# Mutating an antibody Fv against a Sphingomonas NTF2 family protein

The target was a nuclear transport factor 2 (NTF2) family protein from Sphingomonas.

Target sequence: MRGNMSHAGMFEQYMAAFNAGDADRYARFYAPQIRFRNGASTELVGPAAIVDYYRSFAGRMSRVIEVRAVAWGERAFAAALASRFTVLADKVPFGGGMLGAGDRVHLESMALYELDGAQFARIEATTLTRRIERREETSQ

Starting Fv, numbered sequentially along each chain: VH: EVQLVESGGDLVKPGGSLKLSCAASRFTFSTYAMSWVRQTPDKRLEWVATIYQDESNTYYPDSVKGRFTISRDNAKNTLYLQMSSLRSEDTAMYYCARQRQMVMDYWGQGTSVTVSS VL: DVVMTQTPLSLPVSLGDQASISCRSSQSYVDEFGFSMLHWYLQKPGQSPKVLMYKVNERASGVSDRFSGSGSGTDFTLKISRVEAEDLGVYFCSQAYNGRTTFGAGTKLELK

This is the structural model for those sequences.
């Protein structure tokens, strides 16, 4: 019970820092040799690589993650996540297409977080669904 | 601009060994994953090895697994490839490459390895 | 094991032509956005490869907007709207997955 409560507080703080775009704060939750995999093709090691990955979107997209459900374990937990990206610039390349300012990308994903003390040693996530919402659909 | 300079290529007989080096500069070497890629005489590219910032986290294709060892010295900004049990099919130009977000965004000029009897 | 198939292997052109190069993968790999980790490299004569295009359609720094990429799933295309002499060389597609990279056999873009 106590381990789960401690992990819940940590995860809330991590998500708050992540959603605020505060890399100095959210990166402190990463172990020095954290392994990060998001989808089969994205594999990153270490806090700097993860921060660089998310900063590569800075100025073009913002991201907010909503935690929908969590399954707590002692040394790991899994979360169901809903992510909303808001496109901030025009002519943003997007997987064979192009996005413009005001477009949104909605992801539903599952993520496993493995712990080493109060830090994440591994994060592994996969996207279940993706939906693109164009600005004209939004403003109507 | 990122700079990668390979060295140590040579003519070697089958069954021999060779150690390649790649000197890295003009970027923070210790924060990037690094790879070796070879170009065979038919001009095909083949990924050979990747090492992450964690020096023990390494990946190899089956074609070289058990014969090649990638390593790095972050204090010296140097990447290595130790090759053993060399075969004629290992003849290639060997490139050092930096990985960023699973892309090989900078490549060296290569060092030539010839395995011939 | 992933197999990357490029067609054509040789593409003779005249300067000013449009050019189109196909890449097909045996398996689909995507990042968290659903972007295929499908990249393009150009090796000009006498040079080492250089990254040309990231994640299907994101041009690398300094790459002309004459280059465009498209595709999804397992089928991808690189297009050049007007071929210039500086575009000649060998084009390689690749897919990155699980710490590994697989390259296509290359397409040689050359003058007729």
């Amino acid at each position: 019970m106590r381990g789960n409560m401690s992990h819940a507080g940590m995860f809330e703080q991590y998500m708050a820092a992540f959603n605020a775009g505060d890399a100095d704060r959210y990166a402190r939750f990463y172990a020095p040799q954290i392994r990060f995999r998001n989808g089969a093709s994205t594999e990153l090691v270490g806090p700097a690589a993860i921060v660089d990955y998310y900063r590569s979107f800075a100025g073009r997209m913002s991201r907010v993650i909503e935690v929908r459900a969590v399954a707590w374990g002692e040394r790991a937990f899994a979360a169901a996540l809903a992510s909303r990206f808001t496109v901030l610039a025009d002519k943003v390349p997007f997987g064979g297409g192009m996005l413009g300012a005001g477009d949104r990308v909605h992801l539903e994903s599952m993520a496993l977080y493995e712990l080493d003390g109060a830090q994440f040693a591994r994060i592994e996530a996969t996207t279940l669904t993706r939906r693109i919402e164009r600005r004209e659909e939004t403003s109507q | 601009e990122v700079q990668l300079v390979e060295s140590g290529g040579d003519l070697v007989k089958p069954g021999g060994s060779l150690k390649l080096s790649c000197a890295a500069s003009r970027f923070t070497f210790s924060t990037y994953a690094m790879s070796w890629v070879r170009q065979t005489p038919d001009k095909r590219l083949e990924w050979v090895a990747t090492i992450y910032q964690d020096e023990s986290n390494t990946y190899y294709p089956d074609s070289v697994k058990g014969r090649f060892t990638i390593s790095r010295d972050n204090a010296k900004n140097t990447l290595y490839l130790q090759m053993s049990s060399l075969r004629s099919e290992d003849t290639a130009m060997y490139y050092c490459a930096r990985q960023r977000q699973m892309v090989m965004d900078y490549w060296g000029q290569g060092t030539s390895v010839t395995v011939s009897s | 094991d992933v197999v990357m198939t490029q067609t054509p292997l040789s593409l003779p052109v005249s300067l000013g032509d449009q050019a189109s190069i196909s890449c097909r993968s045996s398996q689909s790999y995507v990042d968290e956005f659903g972007f295929s980790m499908l990249h393009w490299y150009l090796q000009k004569p006498g040079q080492s490869p250089k990254v040309l295009m990231y994640k299907v359609n994101e041009r690398a720094s300094g790459v002309s907007d004459r280059f465009s990429g498209s595709g999804s799933g397992t089928d991808f295309t690189l297009k050049i709207s007007r071929v210039e002499a500086e575009d000649l060389g060998v084009y390689f597609c690749s897919q990155a997955y699980n710490g590994r990279t697989t390259f296509g056999a290359g397409t040689k873009l050359e003058l007729k």

All complexes were modeled and all binding outcomes were predicted from those models; neither was measured.

## Step 1: light-chain E58I

Light-chain E58, in CDR-L2, formed a salt bridge with target R60. Replacing it with isoleucine reduced predicted binding, so the starting design remained the reference, the best so far. The variant had no reliable pose, but a short, branched hydrocarbon probably offered too little in exchange for the charge pair.

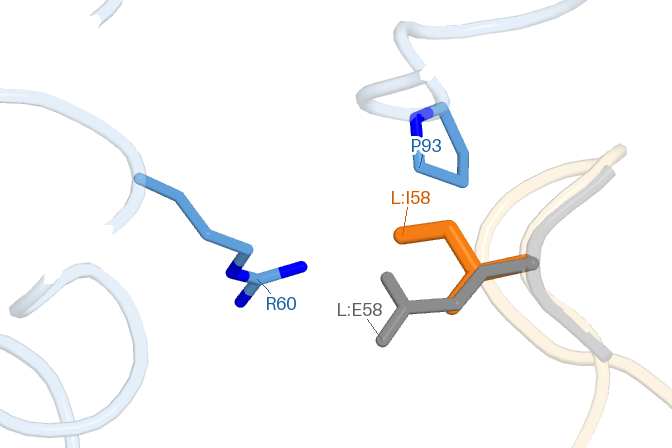
Light-chain E58I laid onto the reference pose near target R60 and P93, with the old side chain gray, the new one orange and target residues blue. Here and below, any dashes link polar atoms that lie close in one sampled model; the text goes by what most predictions agree on, which may be fewer bonds.

## Step 2: light-chain N57Q

Glutamine replaced light-chain N57, a CDR-L2 residue that lay against target P93 and G96 and hydrogen-bonded to the backbone of target G97. Predicted binding was greatly reduced, and the mutation was dropped. The complex could not be modeled with confidence. The extra methylene may have pushed the amide out of register with the target loop.

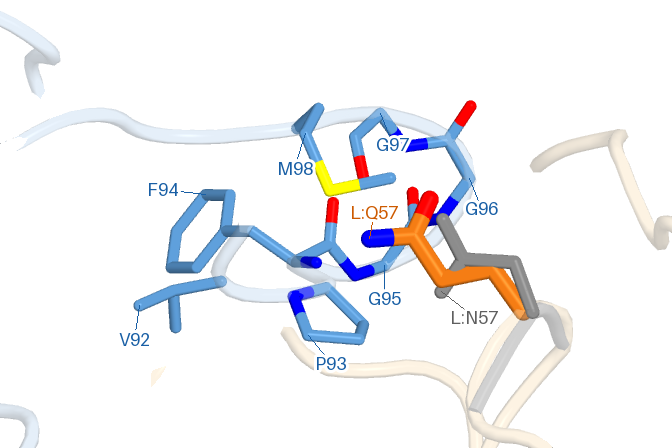
Light-chain N57Q laid onto the reference pose beside target V92 through M98.

## Step 3: light-chain Y29L

Light-chain Y29, which touched target A40 from CDR-L1, became leucine. This reduced predicted binding, and the tyrosine stayed. Leucine made no steady target contact. Light-chain E32 lost its bonds to target N38 and R63, and light-chain N98 lost its backbone bond to target A40, although contacts appeared with target G39 and R60. The ring may have helped position the surrounding loops.

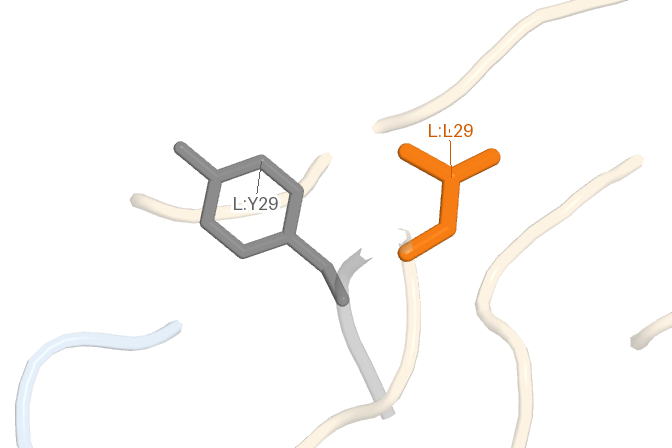
Light-chain Y29L, with the old binder laid onto the new pose and no target residue close enough to draw.

## Step 4: heavy-chain R100K / light-chain F35M

Lysine replaced heavy-chain R100, the CDR-H3 salt-bridge partner of target D52, while methionine replaced light-chain F35, which met target F94 from CDR-L1. Together they sharply reduced predicted binding, and neither was kept. No dependable pose emerged. Lysine retains the charge but lacks arginine's broad hydrogen-bonding group, and methionine is more flexible than phenylalanine; either difference could have mattered.

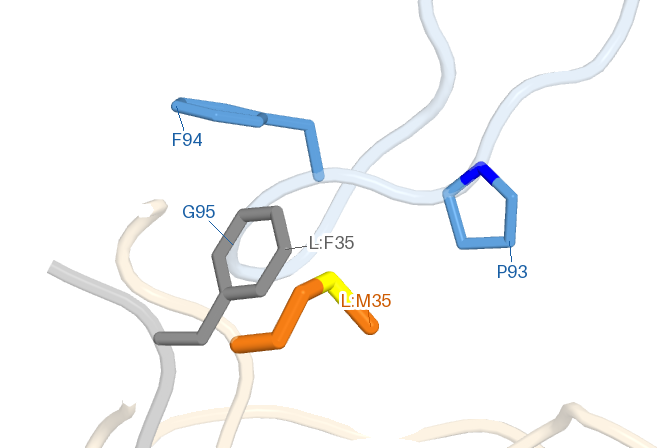
Light-chain F35M with target P93, F94 and G95.

## Step 5: heavy-chain M102I

Heavy-chain M102, in CDR-H3, rested against target E43. With isoleucine there, predicted binding was greatly reduced, and the reference stood. The variant's placement was uncertain, but a side chain that branches next to the backbone may have fitted poorly where slender methionine could bend.

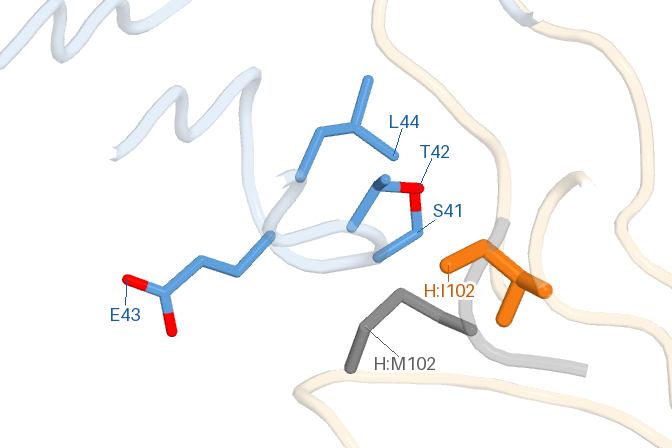
Heavy-chain M102I with target S41 through L44.

## Step 6: heavy-chain M102R

The same methionine beside target E43 was changed to arginine. Predicted binding was again strongly reduced, so methionine was retained. No trustworthy pose showed whether arginine reached the glutamate. Taken with step 5, this suggested a site suited to an unbranched, uncharged side chain, despite the nearby acid.

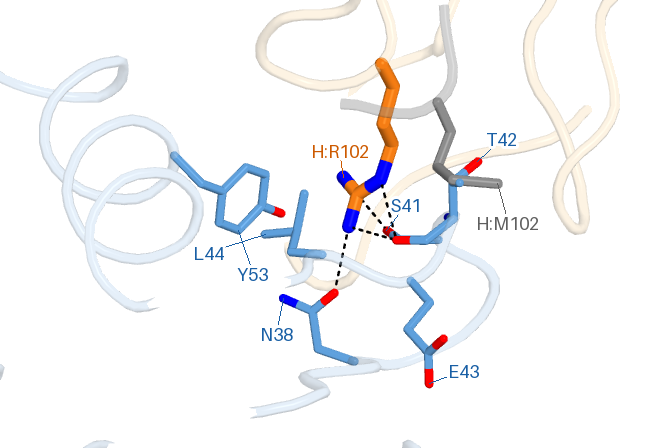
Heavy-chain M102R with target N38, S41 through L44, and Y53.

## Step 7: light-chain F35L

Light-chain F35, in contact with target F94, was changed to leucine. Predicted binding improved, and this variant became the reference. Leucine settled against target F57 and P93. Heavy-chain Q101 gained a hydrogen bond to the backbone of target D52, and the backbone of light-chain D31 gained one to target S41. A smaller hydrophobic residue may have let the loops seat better while still covering this nonpolar patch.

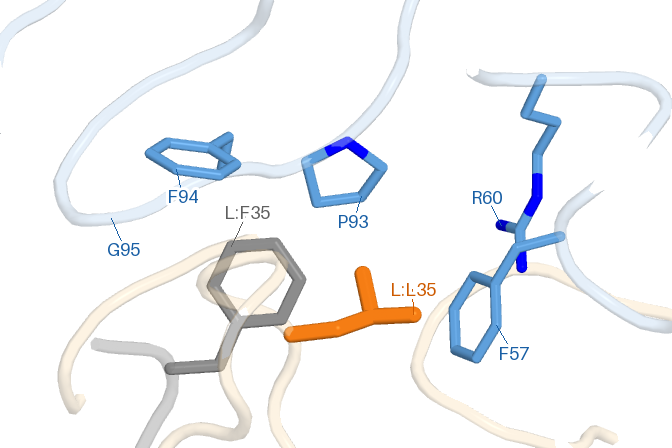
Light-chain F35L with target F57, R60 and P93 through G95.

## Step 8: light-chain L35F/E58S

Light-chain L35, against target F57 and P93, reverted to phenylalanine, and light-chain E58, paired with target R60, became serine. Predicted binding was reduced by a wide margin, and both mutations were discarded. The model gave no reliable contacts. The reversion presumably undid the gain of step 7, while serine supplied neither a negative charge nor much packing surface.

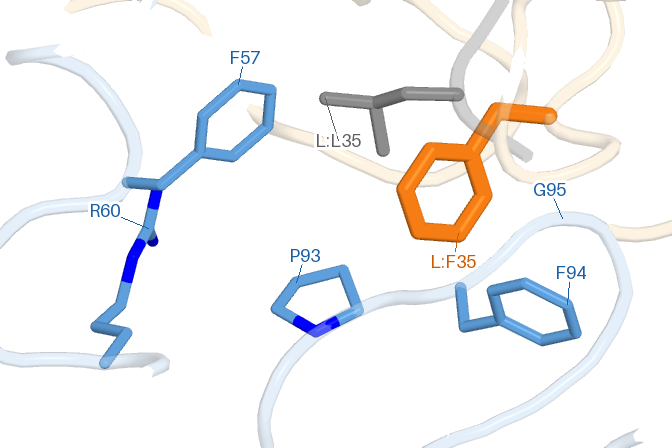
Light-chain L35F with target F57, R60 and P93 through G95.

## Step 9: light-chain N57D

In the current reference, light-chain N57 touched target P93 and hydrogen-bonded to the backbone of target K91. Aspartate in its place reduced predicted binding and was not adopted. It still touched target P93, but the hydrogen bond vanished, as did the contact of light-chain V56 with that proline. Aspartate matches asparagine in size but lacks its donor group, so steps 2 and 9 suggested that both reach and hydrogen donation mattered.

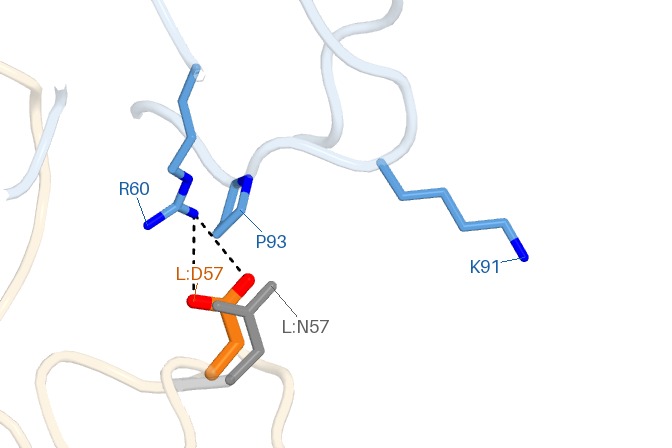
Light-chain N57D with target R60, K91 and P93.

## Step 10: heavy-chain D54Y

Tyrosine replaced heavy-chain D54, which leaned on target Q33 from CDR-H2. Predicted binding was reduced, leaving the reference in place. The new ring found no steady partner, and the pose shifted. Heavy-chain Y52 and Q53 lost their hold on target V45, with the former now meeting target A48, A49 and D52. The added bulk probably displaced the loop from the target strand toward the helix.

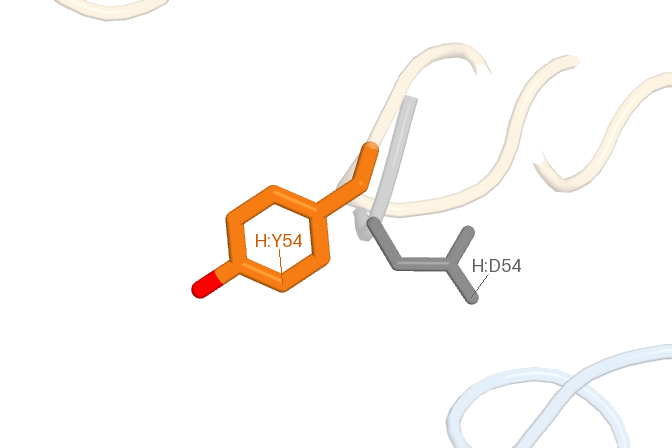
Heavy-chain D54Y, with the old binder laid onto the new pose and no target residue close enough to draw.

## Step 11: heavy-chain T31D

Heavy-chain T31, a CDR-H1 residue with no consistent target contact, became aspartate. The mutation improved predicted binding and was carried forward. Aspartate had no steady partner either, and heavy-chain N57 lost a hydrogen bond to target R35. The contacts did not explain the gain.

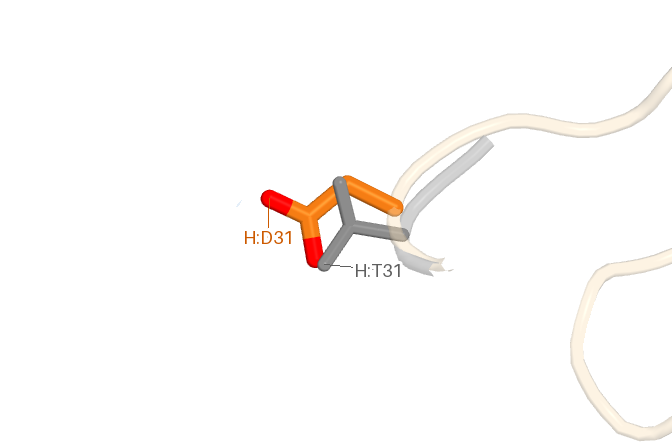
Heavy-chain T31D, with no target residue close enough to draw.

## Step 12: light-chain E58F/N98R

Phenylalanine replaced light-chain E58, the salt-bridge partner of target R60. Arginine replaced light-chain N98 in CDR-L3, which hydrogen-bonded to target R37 and, backbone to backbone, to target A40. Predicted binding improved, and the pair entered the reference.

Light-chain F58 lay against target R60 and P93, where a flat ring might compensate for the lost salt bridge better than isoleucine or serine could. Light-chain R98 stretched along target R37, S41 and E43, hydrogen-bonded to the backbone of target G39 and A40, and paired its own backbone with that of target S41. This fit may have outweighed the nearby like charge of target R37. Heavy-chain contacts also rearranged, with heavy-chain D31 now touching target A48. This step alone could not credit either mutation.

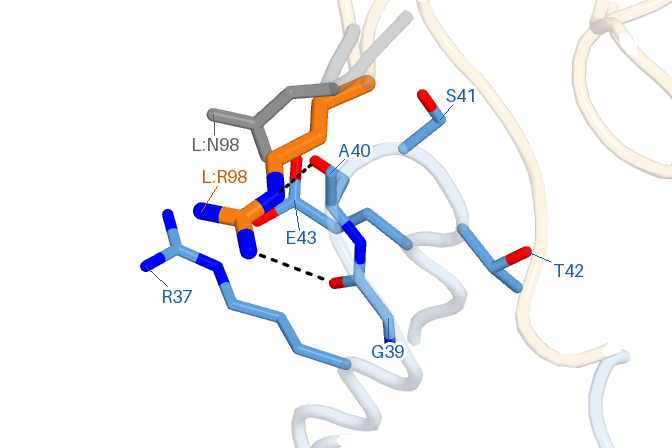
Light-chain N98R with target R37 and G39 through E43.

## Step 13: light-chain R98N

Light-chain R98, spread along the target segment from R37 to E43, reverted to asparagine while light-chain F58 stayed. The reversion reduced predicted binding, so arginine was kept. Asparagine recovered its earlier bonds to target R37 and A40, but heavy-chain M102 lost contact with target S41 and T42, and heavy-chain Q101 lost its bond to the backbone of target D52. Arginine therefore contributed in its own right, perhaps partly by holding the target loop against CDR-H3.

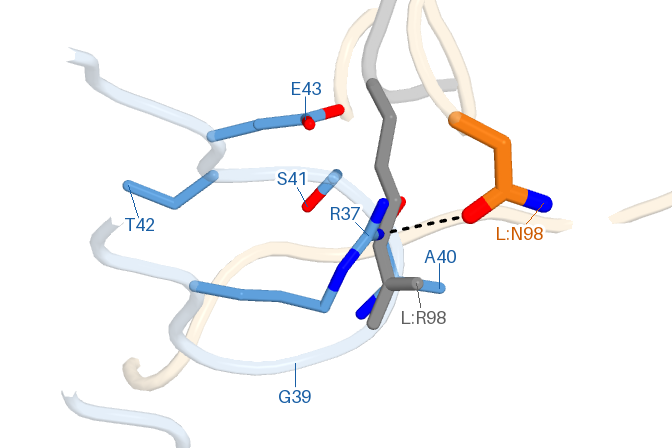
Light-chain R98N with target R37 and G39 through E43.

## Step 14: light-chain L35F/M37T

In CDR-L1, light-chain L35, now against target F94, became phenylalanine, and light-chain M37, against target S41, became threonine. Predicted binding was reduced, and the pair was set aside. Phenylalanine touched target F94 and G95, and threonine still reached target S41. The backbone of light-chain D31 gained a hydrogen bond to that serine, while light-chain E32 lost one to target T42. The result fitted the earlier preference for leucine, although threonine's share was unknown.

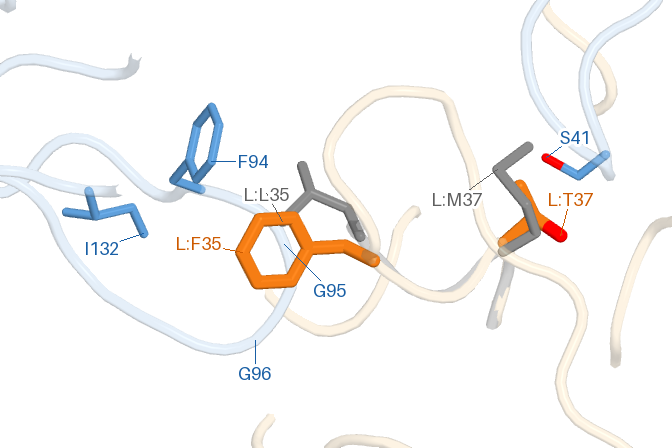
Light-chain L35F/M37T with target S41, F94 through G96, and I132.

## Step 15: heavy-chain D31L / light-chain R98N

Leucine replaced heavy-chain D31 beside target A48, and asparagine again replaced light-chain R98 along the target loop around A40. This combination greatly reduced predicted binding and was rejected. No pose could be assigned with confidence. The loss exceeded that of the reversion alone, suggesting that leucine added a cost, possibly because its site favored a polar or acidic residue.

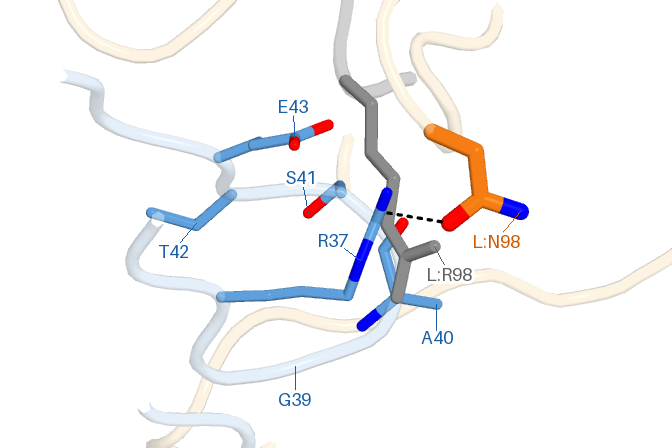
Light-chain R98N with target R37 and G39 through E43.

## Step 16: heavy-chain N57V

Heavy-chain N57, in CDR-H2, only grazed target R35, E43 and V45. Changing it to valine left predicted binding essentially unchanged, and the reference kept asparagine. Valine rested on target R35, and heavy-chain Y52 gained contact with target L44. The position seemed peripheral enough that a little extra packing made no clear difference.

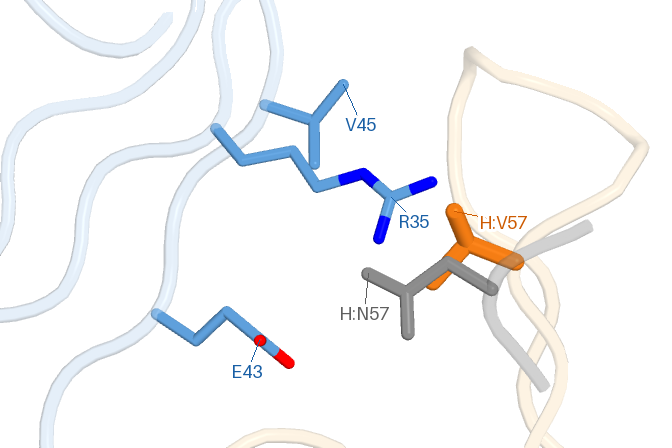
Heavy-chain N57V with target R35, E43 and V45.

## Step 17: light-chain D31K

Lysine replaced light-chain D31, a CDR-L1 residue in only glancing contact with target T42, Y53 and R130. Predicted binding was severely reduced, and aspartate stayed. Without a credible pose the cause was uncertain, but a longer, positive side chain could have been repelled by target R130 or disturbed the neighboring light-chain E32 and F33.

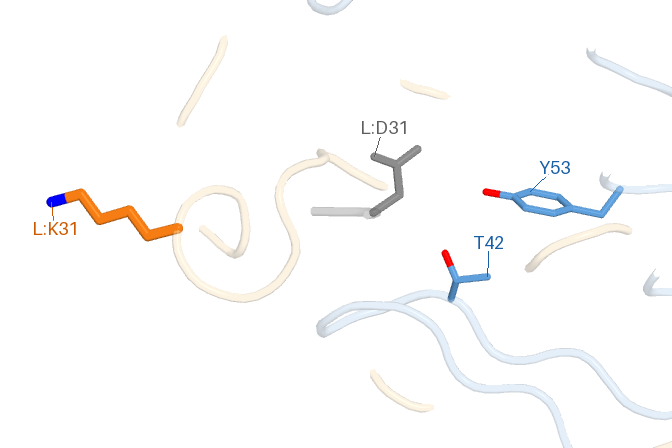
Light-chain D31K laid onto the reference pose near target T42 and Y53.

## The final design: heavy-chain T31D / light-chain F35L/E58F/N98R

The reference from step 12 was the best design overall. Its predicted binding was greatly improved over the start, and its interface was modeled with confidence.

Final sequence: VH: EVQLVESGGDLVKPGGSLKLSCAASRFTFSDYAMSWVRQTPDKRLEWVATIYQDESNTYYPDSVKGRFTISRDNAKNTLYLQMSSLRSEDTAMYYCARQRQMVMDYWGQGTSVTVSS VL: DVVMTQTPLSLPVSLGDQASISCRSSQSYVDEFGLSMLHWYLQKPGQSPKVLMYKVNFRASGVSDRFSGSGSGTDFTLKISRVEAEDLGVYFCSQAYRGRTTFGAGTKLELK

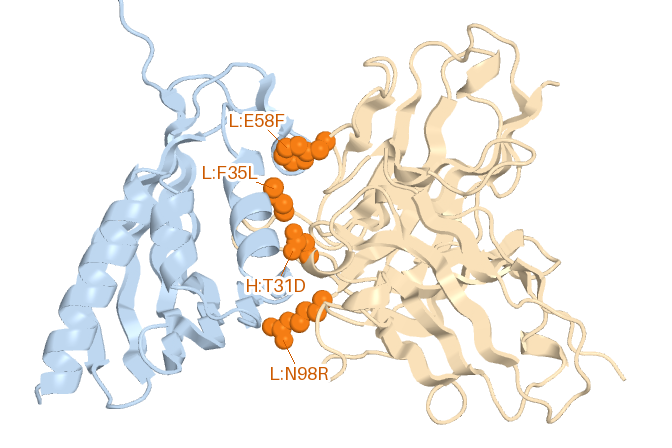
The whole final complex, with the target pale blue, the binder pale orange and side chains that differ from the start as orange spheres.

## What this target wanted from a binder

At the target's nonpolar patch, the predictions favored hydrophobic side chains of suitable size. Light-chain F33, never varied, lay among target F57, F85, F94 and L107, while light-chain position 35 did better with leucine than phenylalanine. Nearby, light-chain position 57 favored asparagine, whose short amide could bond to the target backbone. Phenylalanine at light-chain position 58 covered target R60 and P93, though its own benefit was not established.

Along target R37 to E43, the predictions favored arginine at light-chain position 98, with its reach and backbone hydrogen bonds, and flexible, neutral methionine at heavy-chain position 102. Heavy-chain Y52, Q53 and Y59, also never varied, held target E43 and V45, while heavy-chain R100 and Q101 engaged target D52. Aspartate was favored at position 31 of both chains, despite sparse contacts.

The predictions argued against branching or charge at heavy-chain position 102, a bulky ring at heavy-chain position 54, lysine at light-chain position 31, leucine in place of light-chain Y29, and a longer or acidic residue at light-chain position 57. They also disfavored trading the salt bridge at light-chain position 58 for isoleucine.